The target is a STAS-like domain-containing protein from Pelistega.

Target sequence: MLFRIIHPYLEQGEQVIVSFEGVDSLPSSFVNTALLPLLHHFSFKTIKESLFFENTNSQINTMIKDRFKSATEKQLIIPVVSEPKQPLA

Starting nanobody, numbered sequentially along the chain: QVQLQESGGGLVQAGGSLKLSCTASGLISSILVMGWFRQIARKKREFVASINNRGRTLNYLDSVKGRFIISRDDAKNTLYLQMNSLKPEDTAVYYCAAALSSPWDNDEEEYDYWGQGTQVTVSS

Co-folded model of the target and the binder:
């Protein structure tokens, strides 16, 4: 459900802070299902400007960073050109 | 451009306290996160603490949690680090840093602007 909580805030250009207080580690499946779907709707640049993580540790940081790096590298290779629609500025 | 200037470093006895300040100037409206790093001798800069542009504390280095408090005063464009219960291993040059995007891994490479550093020395 985290994706559905984050999506409306990012769509409105608002900042979102996700806390991992009391969490020692994240499985890749959590990141893949809860966070990576944001890439279908927003550019990586937009996500980096709006999404913050607090109360993390090195495993959590590495898991999130590695999953987003892998996903963005696949998007550079994938022939599909669908992106979230944004008004021209 | 953004300029950062640290102050408040010095010599203090173990168990003592210091408060560091960092004043930001220039194009500061673009700053998303500010943080403190420290460097011991020739080692890589170590992340200490970070706070976002809404005043929300994001992260602390585990070894300083409960002893250090990051805060900011938006009216003065000043970042603070209150350092309590200081230990000799806290001896380092402390740097103020600013990032224009969210630094997810707290790596120094995620920060875009840096101050000159202020020396903190904790004697036993």
């Amino acid at each position: 459900m985290l994706f559905r909580i984050i999506h409306p805030y990012l769509e409105q250009g608002e900042q979102v802070i996700v806390s991992f207080e009391g969490v020692d580690s994240l499985p890749s499946s959590f990141v893949n299902t809860a966070l990576l779907p944001l890439l279908h709707h927003f550019s990586f640049k937009t996500i980096k400007e709006s999404l913050f993580f607090e109360n993390t540790n090195s495993q959590i940081n590495t898991m999130i960073k590695d999953r987003f790096k892998s996903a963005t590298e696949k998007q550079l290779i994938i022939p599909v050109v669908s992106e979230p629609k944004q008004p021209l500025a | 451009q953004v300029q950062l200037q640290e102050s408040g470093g010095g010599l203090v006895q173990a168990g003592g306290s210091l408060k560091l300040s960092c004043t930001a100037s220039g194009l500061i409206s673009s700053i998303l996160v500010m943080g403190w790093f420290r460097q011991i001798a020739r080692k890589k800069r170590e992340f200490v603490a970070s706070i976002n542009n809404r005043g929300r504390t994001l992260n602390y280095l585990d070894s300083v949690k409960g002893r250090f408090i990051i805060s900011r005063d938006d009216a003065k464009n000043t970042l603070y680090l209150q350092m309590n219960s200081l230990k000799p291993e806290d001896t380092a040059v402390y740097y103020c840093a600013a990032a224009l995007s969210s630094p997810w891994d707290n790596d120094e490479e995620e920060y875009d602007y840096w101050g000159q550093g202020t020396q903190v020395t904790v004697s036993s």

All structures here are computed, and each outcome reflects a prediction model's interface score rather than a measurement.

## Design 1: N52L/W104F

With N52L in CDR2 and W104F in CDR3, the nanobody ranks better than the start, and both swaps carry forward. Leucine, like the asparagine before it, rests against target F52, but offers that ring a nonpolar partner. Phenylalanine takes over tryptophan's largely hydrophobic pocket, formed by target F44, I47, K48, L51, F53, I64 and F68, while giving up a hydrogen bond to the L51 backbone. Either swap could be behind the gain.

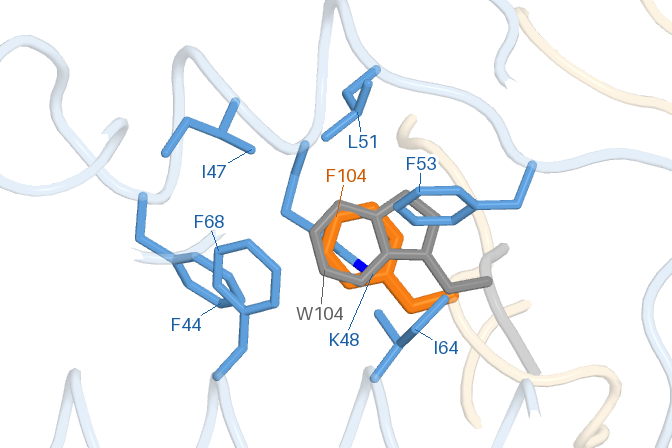
W104F among target F44, I47, K48, L51, F53, I64 and F68, with the old side chain gray, the new one orange and target residues blue. Throughout, dashed lines are the polar contacts of just the one model drawn; the text follows the consensus of the predictions, so the two can differ.

## Design 2: L52P/F104Y

L52P/F104Y scores far below the best design so far, and the model cannot place the binder reliably. Proline may distort the backbone beside target F52, or tyrosine may push a polar hydroxyl into the greasy pocket.

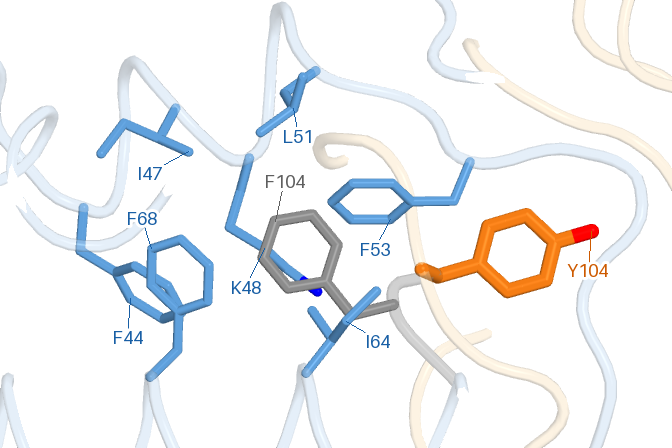
F104Y laid onto the earlier design's pose, near target F44, L51, F53 and F68.

## Design 3: T57G

The CDR2 swap T57G ranks worse and is dropped. Threonine only grazes target E54, whereas glycine hydrogen bonds to it through the backbone. Elsewhere, binder D62 picks up target N57 and S58, but binder R56 loses its salt bridge to target E54, and some packing against target E49 and F52 disappears. Those losses may outweigh the gains.

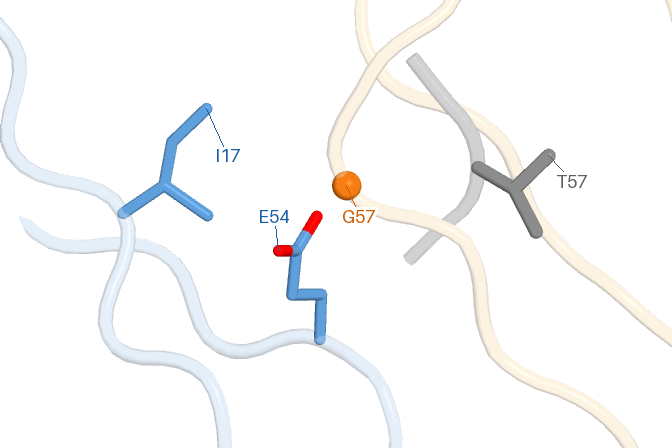
T57G near target I17 and E54, with the old binder laid onto the new pose.

## Design 4: S102Q

The modelled interface deteriorates sharply with S102Q in CDR3. Serine lies against target K48 and F52 and hydrogen bonds with the backbones of target K48 and L51. Glutamine yields no dependable complex, probably because it is too long for so close an approach.

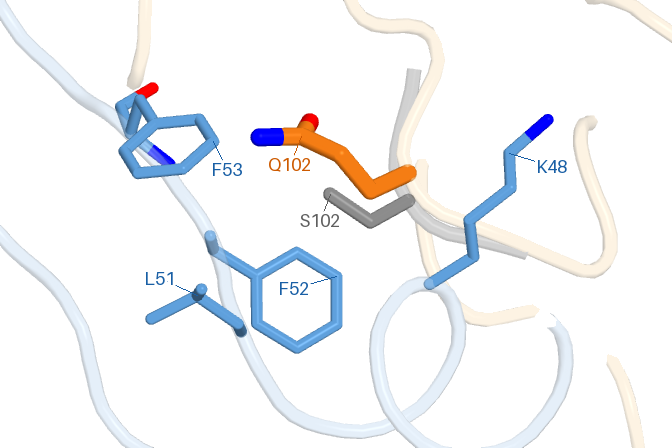
S102Q beside target K48, L51, F52 and F53.

## Design 5: L58W/N106V

L58W/N106V is far inferior by the score, and its placement is uncertain. In CDR2, L58 had leaned on target F52 and E54 and paired backbones with target N55, while N106 in CDR3 only brushed target T56 and N61. A bulky tryptophan could upset that pairing, though valine may share the blame.

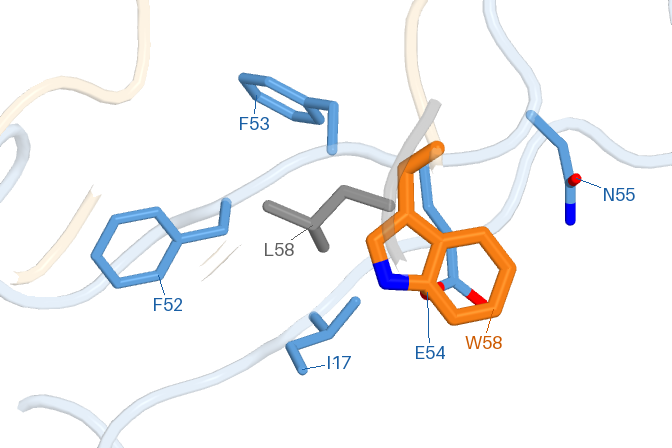
L58W near target I17 and F52 through N55.

## Design 6: L32K/D105G

Combining L32K in CDR1 with D105G in CDR3 improves the modelled interface, making this the best design so far. Lysine keeps leucine's contact with target F52 but not with E49. Glycine gives up aspartate's salt bridge to target K65 and hardly reaches that residue or N61. Lost contacts do not explain a gain, though glycine's flexibility might help the loop settle.

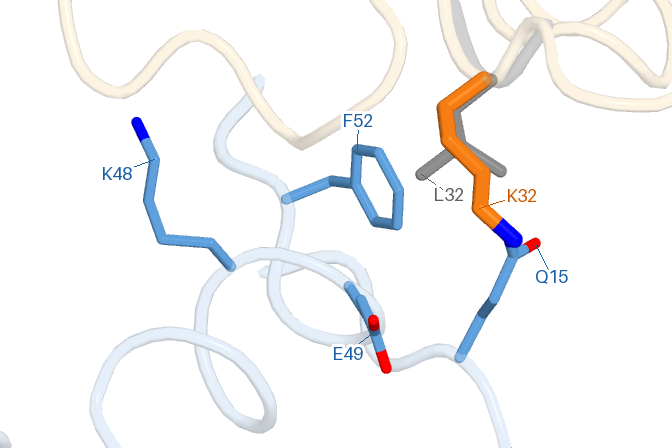
L32K with target Q15, K48, E49 and F52.

## Design 7: F104W/G105D

Restoring two starting residues with F104W/G105D ranks far worse. Tryptophan regains its hydrogen bond to target L51, and aspartate its salt bridge to target K65. However, binder D107 loses its own bridge to that lysine, and binder S102 loses packing against target K48. New polar contacts can come at the expense of existing ones.

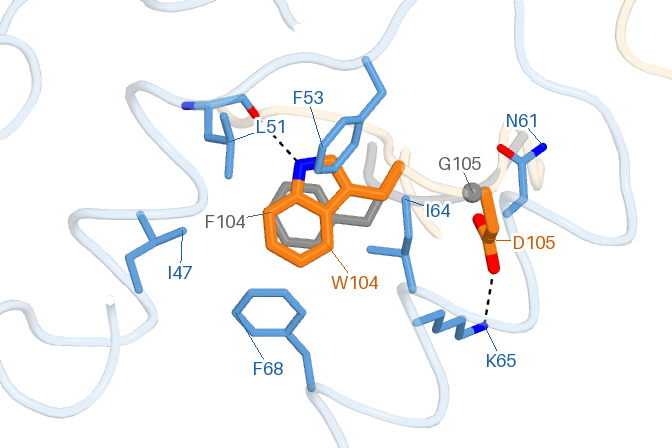
F104W/G105D among target I47, L51, F53, N61, I64, K65 and F68.

## Design 8: S102R/N106S

S102R/N106S scores far below the best design so far, with no trustworthy pose. Binder N106 was only marginally in contact, so suspicion falls on the long arginine, which replaces a serine tucked against the target backbone. That reading agrees with S102Q.

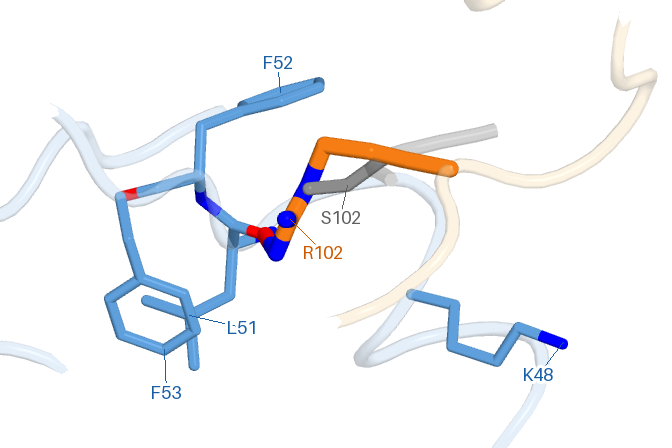
S102R beside target K48, L51, F52 and F53.

## Design 9: V33M

On its own, V33M in CDR1 is far inferior by the score. Both valine and methionine sit against target F52, so the contacts leave the drop unexplained. Valine's compact shape may simply fit better.

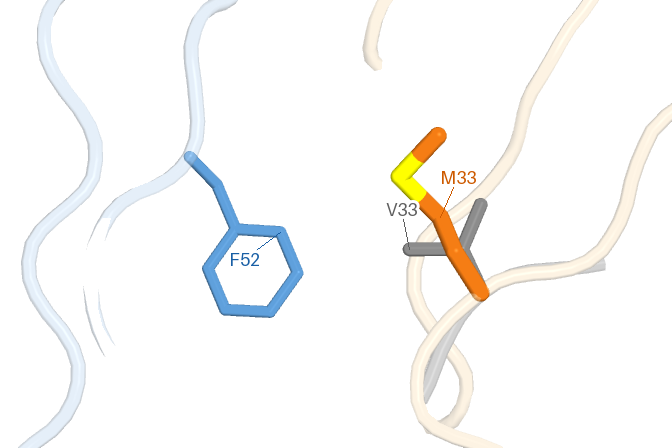
V33M next to target F52.

## Design 10: S102R/F104L

With S102R/F104L, the design ranks much worse and the model finds no convincing arrangement. Arginine again removes the snug serine, and leucine puts a smaller, nonaromatic group in the target's pocket. Leucine's own effect cannot be separated out.

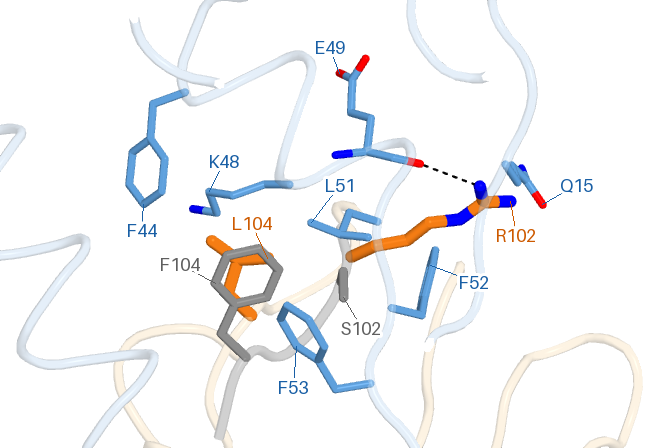
S102R/F104L with target F44, K48, L51, F52 and F53.

## Design 11: G105L

G105L makes the modelled interface deteriorate greatly. Glycine skims target N61 and K65, and leucine merely skims F53 and N61, so the extra bulk buys almost no packing. The cost may lie in the loop's shape, since glycine allows backbone angles that leucine does not.

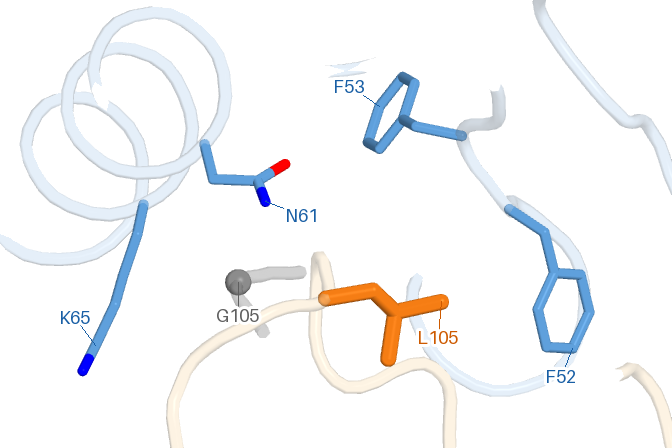
G105L near target F52, F53, N61 and K65.

## Design 12: V33L/G105D

The pair V33L/G105D scores far below the best design so far. Although larger than valine, leucine nearly loses touch with target F52. Aspartate recovers contact with target N61 and the K65 salt bridge, but these do not rescue the design.

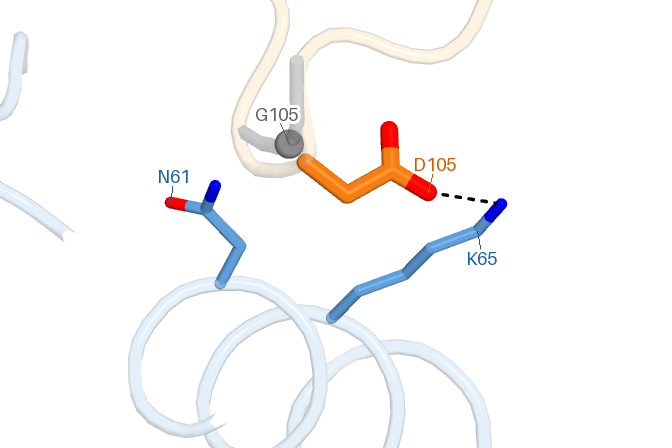
G105D beside target N61 and K65.

## Design 13: L52N/G105D

L52N/G105D ranks far worse as well. Binder L52 by now touches both target I17 and F52, whereas asparagine keeps only F52. Aspartate again bridges to target K65, and binder N53 gains a hydrogen bond to target Q15. Reduced nonpolar packing, the loss of glycine or both could account for the fall.

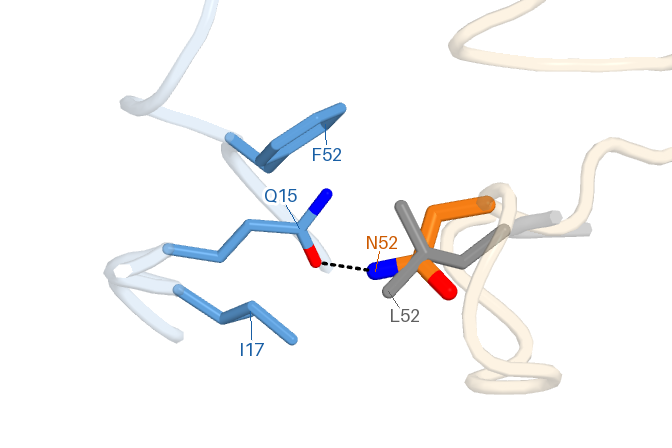
L52N with target Q15, I17 and F52.

## Design 14: T57G

Tried again, now alongside binder K32 and G105, T57G is superior by the score and carries forward. Glycine once more turns a glancing contact with target E54 into a backbone hydrogen bond, this time with no losses elsewhere. The contrast with design 3 shows that a swap's value can depend on the rest of the binder.

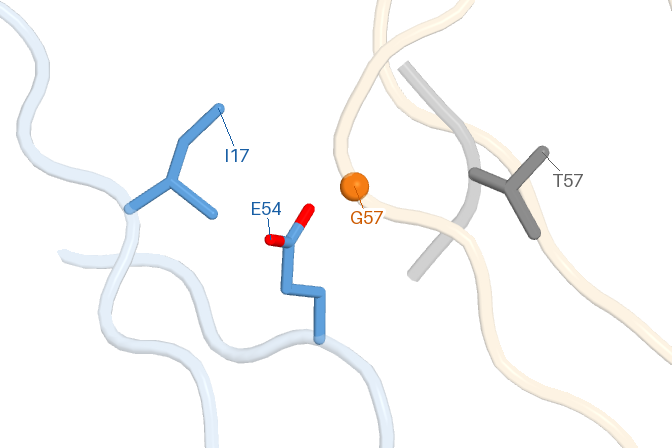
T57G beside target I17 and E54, with the old binder laid onto the new pose.

## Design 15: R56N

R56N in CDR2 scores about level with the best design so far and is not kept. Arginine lies against target I17, which the shorter asparagine scarcely reaches, so this contact seems to matter little.

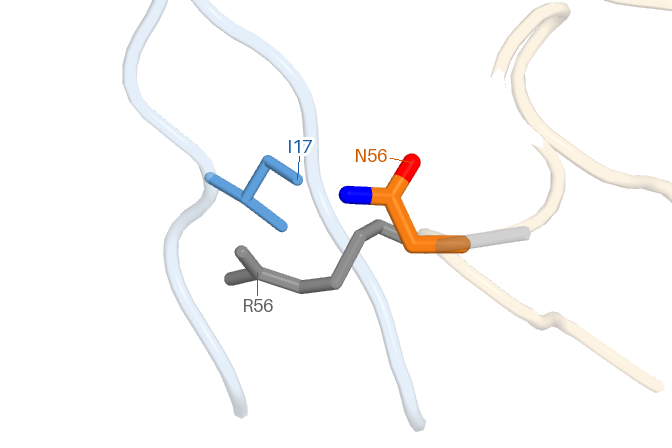
R56N next to target I17.

## Design 16: G105D

Made alone, G105D ranks worse. Aspartate presses closer to target N61 and K65 than glycine does, but forms no salt bridge here. Binder D62 gains a hydrogen bond to target S58, while binder S102 loses one to target K48. Together with G105L, this suggests the loop fits best without a side chain at this position.

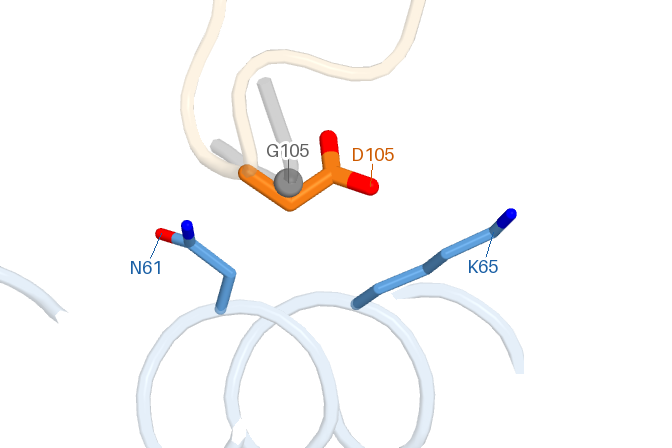
G105D with target N61 and K65.

## Design 17: S30R/R56N

S30R/R56N leaves the ranking essentially unchanged, and neither swap is kept. Position 30 in CDR1 has no lasting target contact as serine or arginine. Asparagine again falls mostly short of target I17, while binder L52 adds a contact with target Q15.

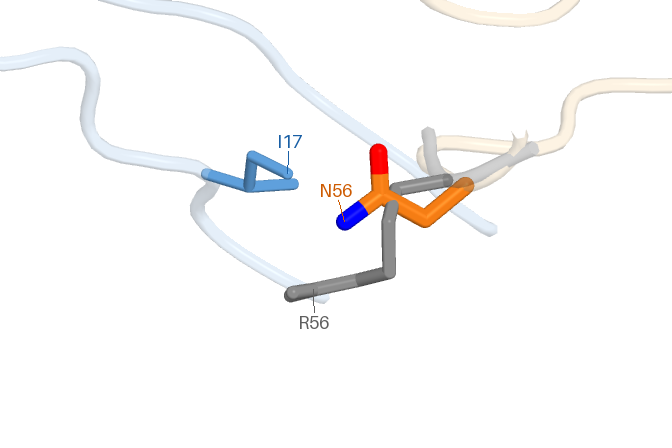
R56N beside target I17.

## Design 18: I28V

The CDR1 swap I28V scores about the same as the best design so far, which stays in place. Neither residue engages the target steadily, so trimming one carbon would be expected to do little.

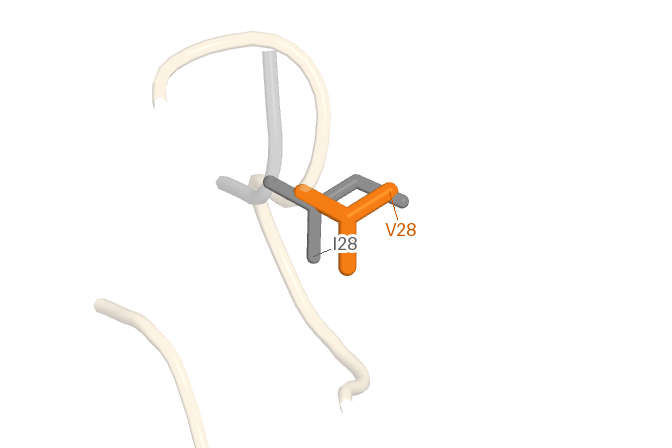
I28V, with no target residue close enough to draw.

## Design 19: P103Y

P103Y in CDR3 is far inferior by the score, and no reliable complex emerges. Proline makes only faint contact with target K48, but it sits between binder S102 and F104. Its rigid ring may hold those two in position, or tyrosine may be too large to fit.

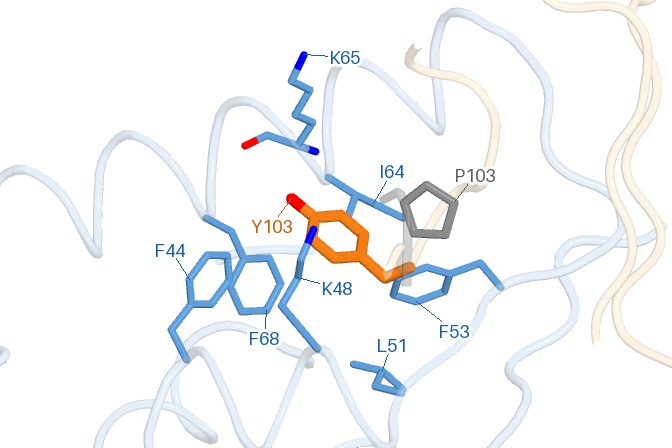
P103Y laid onto the earlier design's pose, near target F44, K48, K65 and F68.

The overall best is design 14, which carries L32K/N52L/T57G/W104F/D105G. It ranks far better than the start, and its interface is predicted with confidence.

Final sequence: QVQLQESGGGLVQAGGSLKLSCTASGLISSIKVMGWFRQIARKKREFVASILNRGRGLNYLDSVKGRFIISRDDAKNTLYLQMNSLKPEDTAVYYCAAALSSPFGNDEEEYDYWGQGTQVTVSS

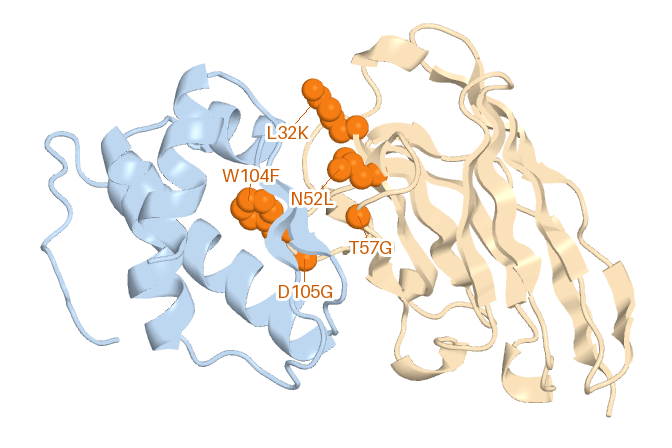
The final complex, with the target pale blue, the binder pale orange and side chains that differ from the start as orange spheres.

For this target, the predictions favor a CDR3 with phenylalanine at 104 in the hydrophobic pocket and a small serine at 102 against the backbones of target K48 and L51, supported by proline at 103 and glycine at 105. Acidic residues further along the loop meet the target's lysines: binder D107 and E109 pair with K65, and binder E110 with K48.

Around target F52, they favor a compact binder V33, joined in the best design by K32 and a nonpolar L52. Binder G57, L58 and N59 hydrogen bond along target residues 53 to 56, although that glycine helps only once L32K/D105G is present. Binder positions 28, 30 and 56 tolerate the swaps tried.

The predictions argue against longer side chains at binder positions 33 and 102, tyrosine at 103, and leucine or aspartate at 105, even where a swap appears to add contacts.